# Side-chain changes in a nanobody designed against archease

## The starting design and its site

The starting design is a 118-residue nanobody (VHH) modelled against the protein archease. Structures and binding outcomes alike come from computational prediction, not laboratory measurement.

Target sequence: MYYLDHTADVQLHSWGDTLEEAFEQIVMAMFGYMTDIETVQPSTTIEVEAEGHDMLSLLYNFMDEWLYQFSAEMFFIPREMKVIHMDRVNYKIRSIGWGEQFDLDKHPQGTEVKAITYSAMQIHEDEKPQIFVIIDI

Starting nanobody: QVQLQESGGGLVQPGGSLRLSCIASGRTSDISWMGWFRQVPGKERTFVSGIIPLLDKPYYVNSVKGRFTISRDRAKNTVYLQMNSLKPEDTAVYYCAATLYSGTEKYWGQGTQVTVSS

Computed backbone of the complex, before any changes:
Amino acid sequence: MYYLDHTADVQLHSWGDTLEEAFEQIVMAMFGYMTDIETVQPSTTIEVEAEGHDMLSLLYNFMDEWLYQFSAEMFFIPREMKVIHMDRVNYKIRSIGWGEQFDLDKHPQGTEVKAITYSAMQIHEDEKPQIFVIIDI
Amino acid sequence: QVQLQESGGGLVQPGGSLRLSCIASGRTSDISWMGWFRQVPGKERTFVSGIIPLLDKPYYVNSVKGRFTISRDRAKNTVYLQMNSLKPEDTAVYYCAATLYSGTEKYWGQGTQVTVSS
């Protein structure tokens, strides 16, 4: 076992048939670091909105808003997620998550995600929508 | 608001089958999730099975996987729970539940008793 004092950075990579799916999957990958998603029942629904001033800041704020729902608000963990609207002109996004409140008796505690970073953040839309994000754990 | 009405409970021998139905009325287009919980006297309601209509995707607690099947009839706003290979530990009051996109509170039916005994 290796001890990390200032935490390792982890690079998340997502893709999809659409950019919306890649956004969904980068958030689900982040939550997959914090718990076992298969233990989460989709018995409650929340809606999360975010906006930015370009696509990178939109992505950052989207991930950060989802992290906030877990870290400070409801301790919500999504089992499933769907982006229902992405405005690429005004940089706004709306999403729905199906999940439940994190409960240590039910959900294994994984690695804490401390921050989303802009370091090496990439959004590729060309031949296959893909996203790379480094998170601080 | 959403109203839920269960039916299909009863007494059955171990290894038998029952099919529960839950009819939803009211603001059914706003339903984000529907499913089933069960409750043994003196304990909390626990998750059994659910379905996300938008994704048409079913979910099950491990103890019922392979024995129970959830399905939906969109036209009738009805969710079914087919319960096969029933065991005495499946004995409980079964409640239909739903959530709406606009909130986090669950709506509940009245409950239907399922009793599995020799």
């Amino acid at each position: 076992m290796y001890y990390l004092d200032h935490t390792a950075d982890v690079q998340l990579h997502s893709w999809g048939d659409t950019l919306e799916e890649a956004f969904e999957q980068i958030v689900m990958a982040m939550f997959g670091y914090m718990t076992d998603i298969e233990t989460v029942q989709p018995s409650t629904t929340i809606e999360v909105e975010a906006e930015g001033h370009d696509m990178l800041s939109l992505l950052y704020n989207f991930m950060d808003e989802w992290l906030y729902q877990f870290s400070a608000e409801m301790f919500f963990i999504p089992r499933e997620m769907k982006v229902i609207h992405m405005d690429r002109v005004n940089y706004k996004i709306r999403s729905i998550g199906w999940g439940e409140q994190f409960d240590l008796d039910k959900h294994p505690q994984g690695t804490e995600v401390k921050a989303i970073t802009y370091s090496a953040m990439q959004i590729h839309e060309d031949e296959k929508p893909q996203i790379f994000v480094i998170i601080d754990i | 608001q959403v109203q839920l009405q269960e039916s299909g409970g009863g007494l059955v021998q171990p290894g038998g089958s029952l099919r529960l139905s839950c009819i939803a009325s009211g603001r059914t287009s706003d339903i984000s999730w529907m499913g089933w919980f069960r409750q043994v006297p003196g304990k909390e309601r626990t998750f059994v099975s659910g379905i996300i209509p938008l994704l048409d995707k079913p979910y099950y607690v491990n103890s019922v996987k392979g024995r129970f099947t959830i399905s939906r009839d969109r036209a009738k706003n009805t969710v079914y729970l087919q319960m096969n290979s029933l065991k005495p530990e499946d004995t409980a009051v079964y409640y239909c539940a739903a959530t709406l996109y606009s909130g986090t509170e669950k709506y509940w039916g009245q409950g239907t008793q399922v009793t599995v005994s020799s």

Numbering is sequential along each chain, with no antibody scheme applied. The nanobody covers the target's Q41–S43 loop and neighbouring strands. In CDR1, S32 hydrogen-bonds to target T45 and makes a backbone hydrogen bond with W98, while W33 lies against target P42, S43 and W98. Framework F47 touches target Q41. In CDR2, I52, L54 and L55 cover a patch formed by target E80, K82 and W98, and K57 and Y59 make polar contacts with E80. In CDR3, Y101 rests on target I96.

Each step alters the template, meaning the best design so far, and is compared with it. Changes always refer to nanobody residues.

## CDR2 and the edge of CDR3

Step 1 combines I52T in CDR2 with K106Q in CDR3, and predicted affinity is much lower. No reliable pose emerges. I52 sits against target E80 and W98, whereas K106 only grazes target S43 and T44, so losing nonpolar surface at 52 is the likelier cause.

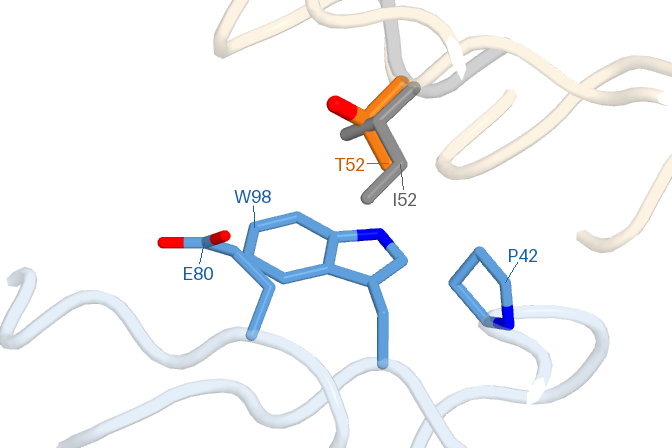
I52T near target P42, E80 and W98, with the old side chain gray, the new one orange and target residues blue. The close-ups each come from a single predicted structure, whose polar contacts are dashed; the discussion ignores those that don't recur across predictions.

Step 2 pairs K106Q with P58T in CDR2 and is predicted to strengthen binding. Q106 gains a hydrogen bond to the target's S43 backbone, a good match for a neutral amide. Position 58 has no lasting target contact before or after, and binder K57 stops packing on E80 but keeps its salt bridge. The new bond may explain the gain, though neither change is isolated. Both enter the template.

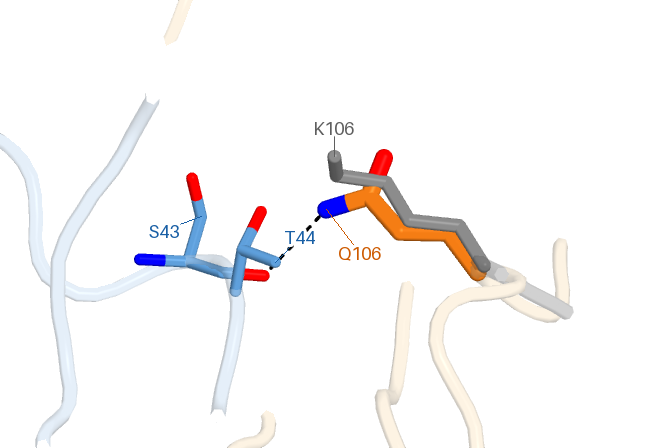
K106Q beside target S43 and T44.

In step 3, K57Y is predicted to diminish binding sharply. The variant cannot be placed with confidence. Tyrosine lacks the charge that pairs K57 with target E80, which suggests that this salt bridge helps anchor CDR2.

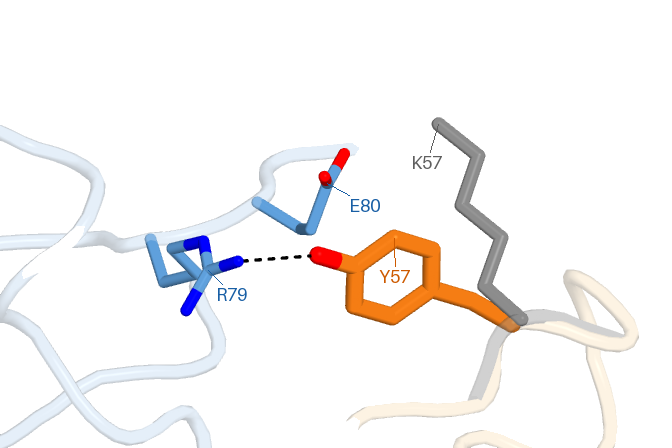
K57Y beside target R79 and E80.

Step 4 introduces I52M and, in CDR3, T99M, and predicted binding is far weaker. The docking becomes uncertain. In the template, I52 fits among target P42, E80 and W98, and T99 hydrogen-bonds to the target's S43 backbone. Methionine alters the branched shape of the first and removes the hydroxyl of the second, and either could be responsible.

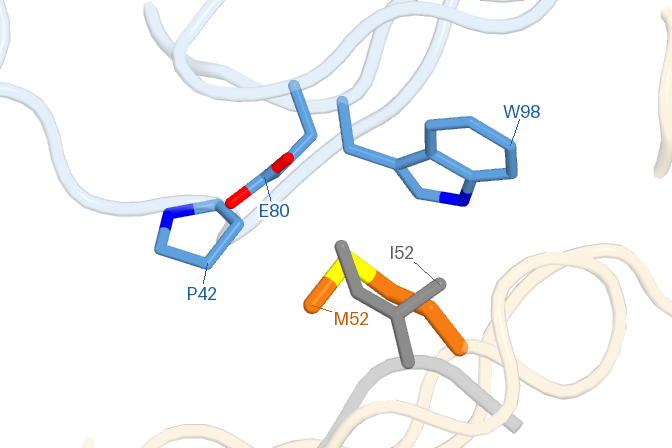
I52M among target P42, E80 and W98.

## CDR1 and the surface around target W98

Step 5, S32Q with L55Y, gives a much lower predicted affinity. The model finds no dependable arrangement. S32 normally sits close to target T45 and W98, and L55 lies across E80, K82 and W98. Both replacements are larger and may crowd the interface.

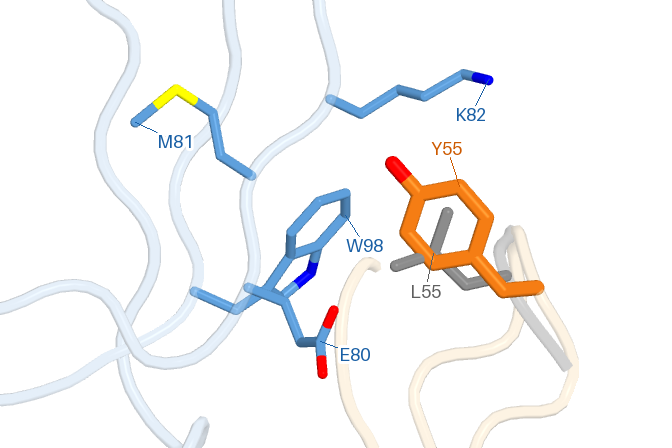
L55Y, overlaid on the template's pose, with target E80, M81, K82 and W98.

Step 6 tries S32F and L55V and is predicted to weaken binding greatly. Again the pose is unresolved. Phenylalanine puts a bulky ring in place of a small side chain that hydrogen-bonds to target T45, while valine shortens the reach of position 55.

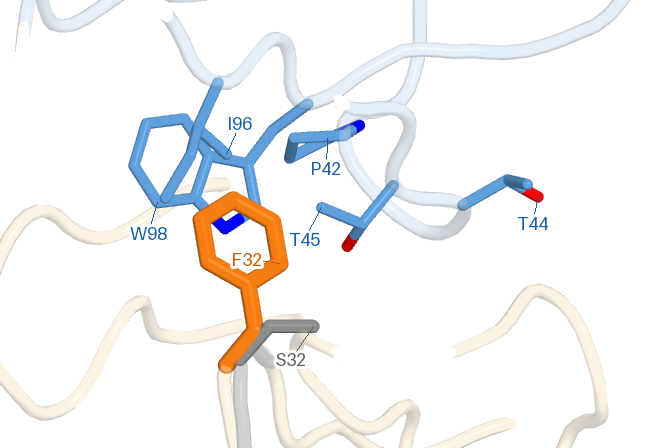
S32F, overlaid on the template's pose, with target P42, T44, T45, I96 and W98.

With L55F and Y101F in step 7, predicted binding is weaker. F55 keeps target E80 and W98 but leaves K82, which binder L54 now touches. F101 adds W98 to its contact with I96. In CDR1, S32 trades its hydrogen bond and packing with target T45 for packing on W98, and W33 stops packing on P42. The rings may displace CDR1, although their effects cannot be separated.

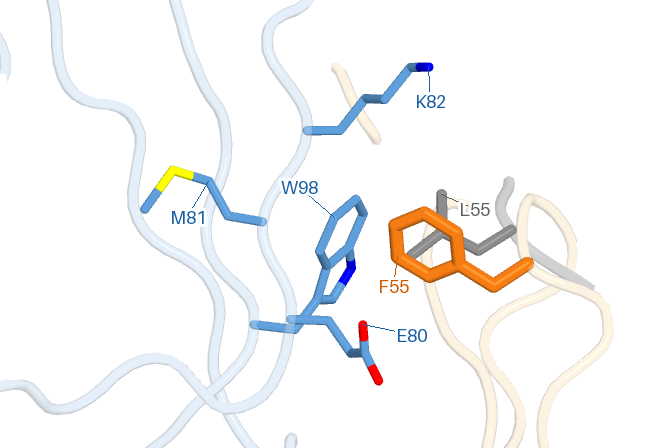
L55F with target E80, M81, K82 and W98.

Step 8 makes W33D and Y59R, and predicted affinity is far lower. No trustworthy complex forms in the model. Both aromatic residues pack on target P42, with W33 also hydrogen-bonding to its backbone and Y59 to E80. Charged side chains probably cover the proline poorly, and R59 would also lie near the like-charged target R79.

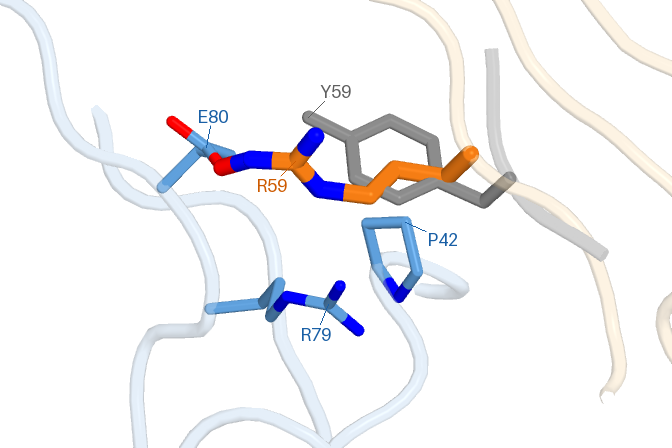
Y59R near target P42, R79 and E80.

In step 9, L55V alone leaves predicted binding essentially unchanged. V55 retains only target E80, giving up K82 and W98, and binder K57 packs on E80 in place of Y59. Leucine stays in the template, but its extra reach seems dispensable, which points to S32F as the main problem in step 6.

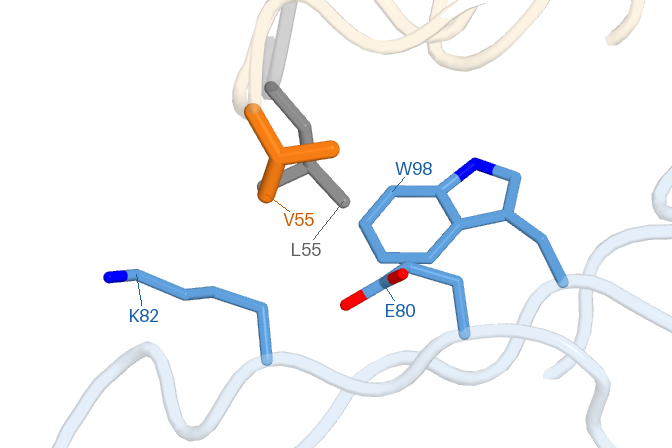
L55V with target E80, K82 and W98.

Step 10, Y101H, is predicted to diminish binding. H101 keeps target I96 and adds a hydrogen bond to target E47, while binder S32 loses its packing on T45. The smaller, more polar ring may suit this hydrophobic spot less well, despite the new bond.

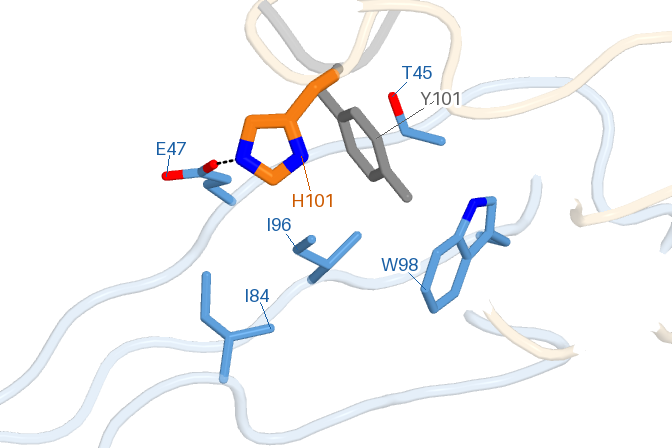
Y101H with target T45, E47, I84, I96 and W98.

Step 11, W33F, is predicted to boost binding substantially. F33 still packs on target P42 and S43 but cannot make the indole's hydrogen bond to the P42 backbone. The contacts alone do not explain the gain, though a smaller ring may let the surfaces settle together. F33 is carried forward.

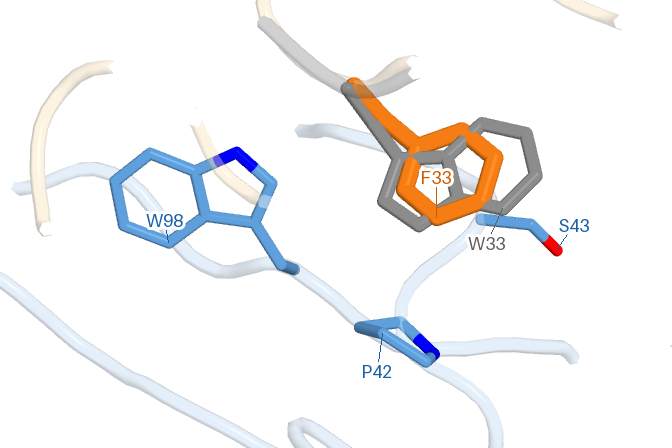
W33F with target P42, S43 and W98.

## CDR3 and the residues around the target loop

Step 12 combines P53L in CDR2 with G103P in CDR3, and predicted affinity is about the same. Neither position holds a stable target contact in either form. Binder T104 gains a hydrogen bond to the target's T45 backbone, while S32 and Y101 lose interactions with W98. These shifts may cancel, and the template is retained.

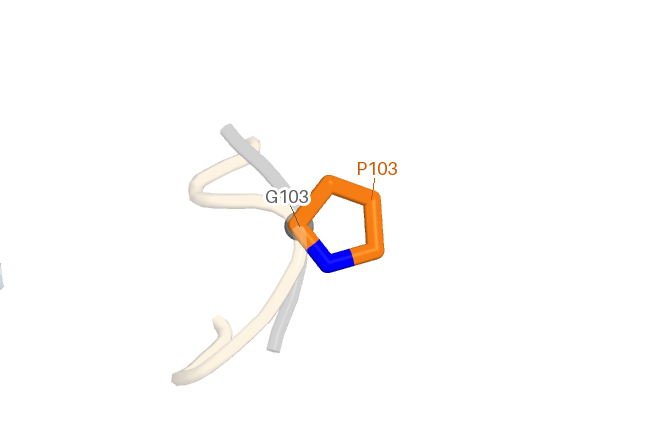
G103P, with no target residue near enough to be drawn.

In step 13, I52F makes predicted binding much weaker. The binding mode is no longer well defined. A ring probably overfills the space among target P42, E80 and W98. Together with the threonine and methionine variants, this suggests a site that needs isoleucine's shape as well as its hydrophobicity.

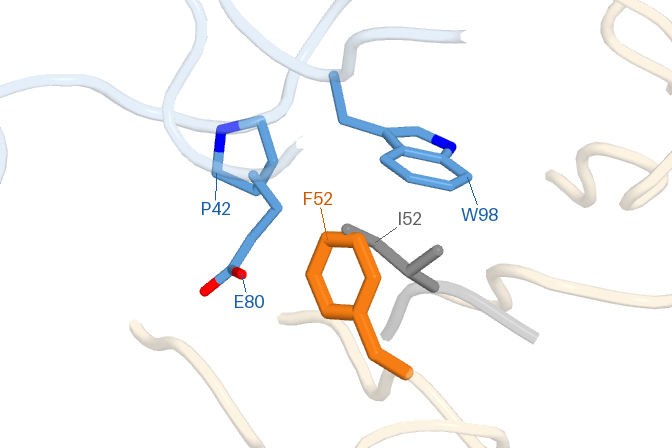
I52F among target P42, E80 and W98.

Step 14, Y101D with Q106Y, is predicted to weaken binding severely. Y101 by now spans target T45, I96 and W98, whereas D101 keeps no consistent contact. Y106 packs on and hydrogen-bonds to target S43, but the bonds from positions 106 and 99 to that residue's backbone disappear. Both the uncovered hydrophobic patch and the lost bonds plausibly contribute.

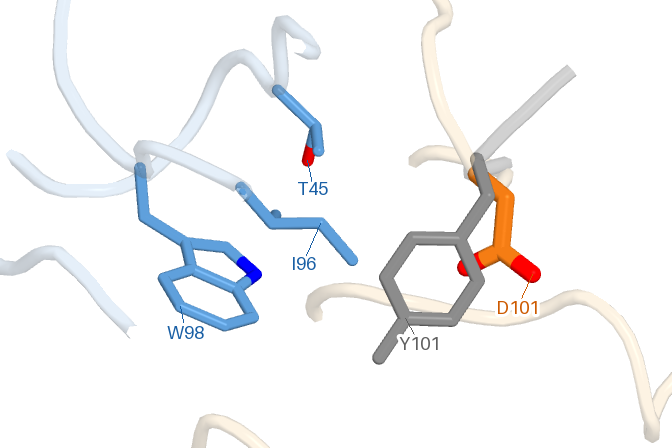
Y101D with target T45, I96 and W98.

For T104S with E105S in step 15, predicted affinity is higher. Neither original residue engages the target steadily. S104 now hydrogen-bonds to the target's T45 backbone, perhaps because an unbranched side chain approaches the strand more easily. S105 stays out of regular contact, though removing its charge could also matter. Both changes join the template.

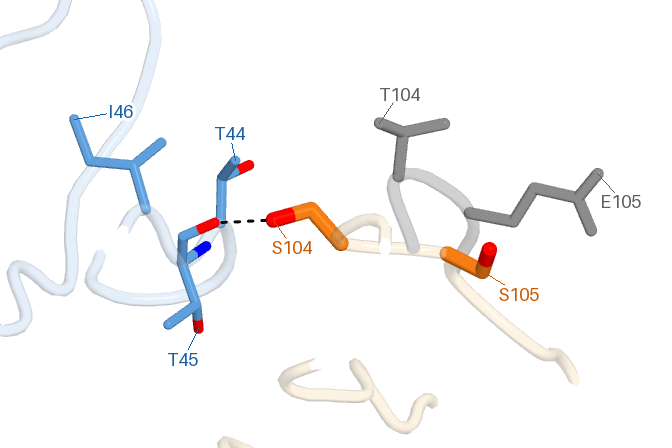
T104S and E105S near target T44, T45 and I46.

Step 16 brings F33V and K57R, and predicted binding is far weaker. R57 preserves the salt bridge with target E80, but V33 touches W98 instead of P42 and S43. Binder Y101 loses target T45 and W98, and S104 loses its hydrogen bond. Valine is the likelier cause, being probably too short to cover the loop.

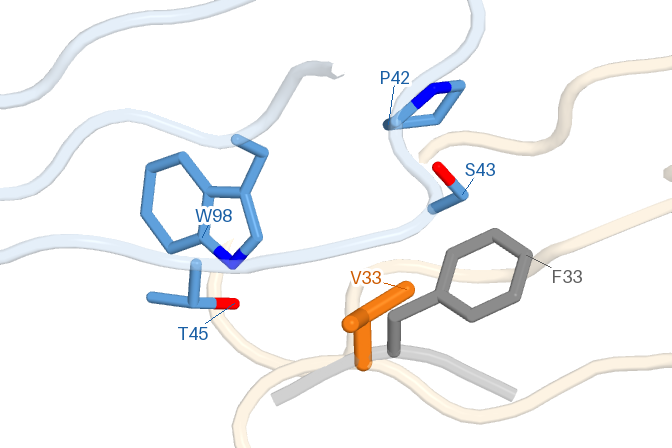
F33V with target P42, S43, T45 and W98.

Step 17 applies S104T and Q106R and is predicted to diminish binding. R106 keeps the bond to the target's S43 backbone, packs on S43 and adds hydrogen bonds to S43 and T44. The restored T104 loses the bond to the T45 backbone. That loss, or the cost of confining a long charged side chain, may outweigh the new contacts.

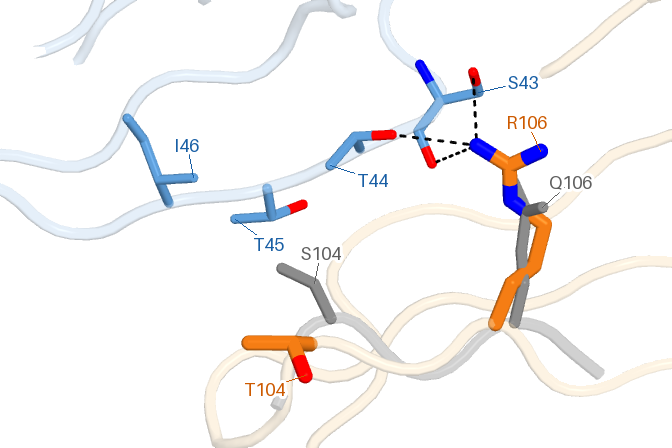
Q106R and S104T with target S43, T44, T45 and I46.

In step 18, F33Y and S104E give a much lower predicted affinity. Y33 still packs on target P42 and S43, and framework F37 now reaches S43. However, E104 loses the bond to the target's T45 backbone, and binder Y101 withdraws from T45 and W98. Glutamate cannot donate serine's hydrogen bond, though the added hydroxyl at 33 may also interfere.

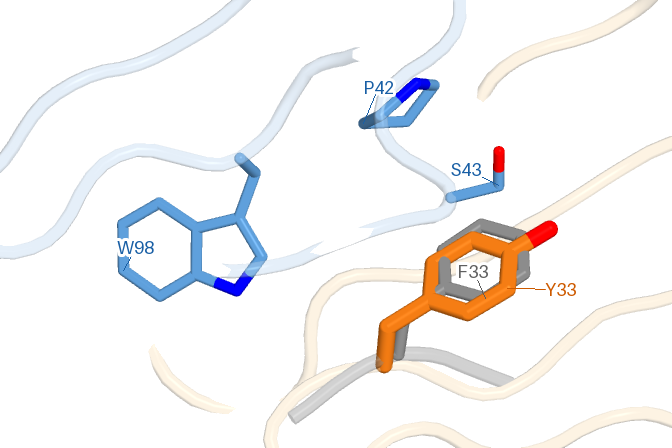
F33Y with target P42, S43 and W98.

## The resulting interface

The best design is the template from step 15, carrying W33F, P58T, T104S, E105S and K106Q. Its predicted binding is far stronger than that of the starting design, and its interface is modelled with confidence.

Final nanobody: QVQLQESGGGLVQPGGSLRLSCIASGRTSDISFMGWFRQVPGKERTFVSGIIPLLDKTYYVNSVKGRFTISRDRAKNTVYLQMNSLKPEDTAVYYCAATLYSGSSQYWGQGTQVTVSS

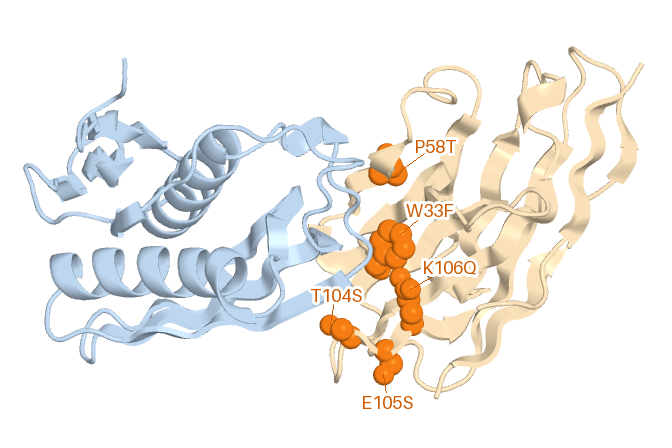
The final complex, with the target pale blue, the nanobody pale orange and side chains that differ from the start as orange spheres.

Against this target, the predictions favor closely fitted nonpolar side chains: binder F33 over target P42 and S43, I52 among P42, E80 and W98, and Y101 across T45, I96 and W98. Target E80 is best met by a positive charge at binder position 57, with Y59 alongside. Along target S43–T45, the predictions favor neutral hydrogen-bonding residues, namely binder S32, T99, S104 and Q106. Binder position 55 accepts leucine or valine.

The changes to avoid, with less certainty where they are tried only in pairs, are bulk at binder position 32, replacement of I52, loss of the charge at 57, and small or charged substitutes for the rings at 33, 59 and 101. Extra hydrogen bonds do not by themselves raise predicted affinity, and they appear useful only when the surrounding fit is preserved.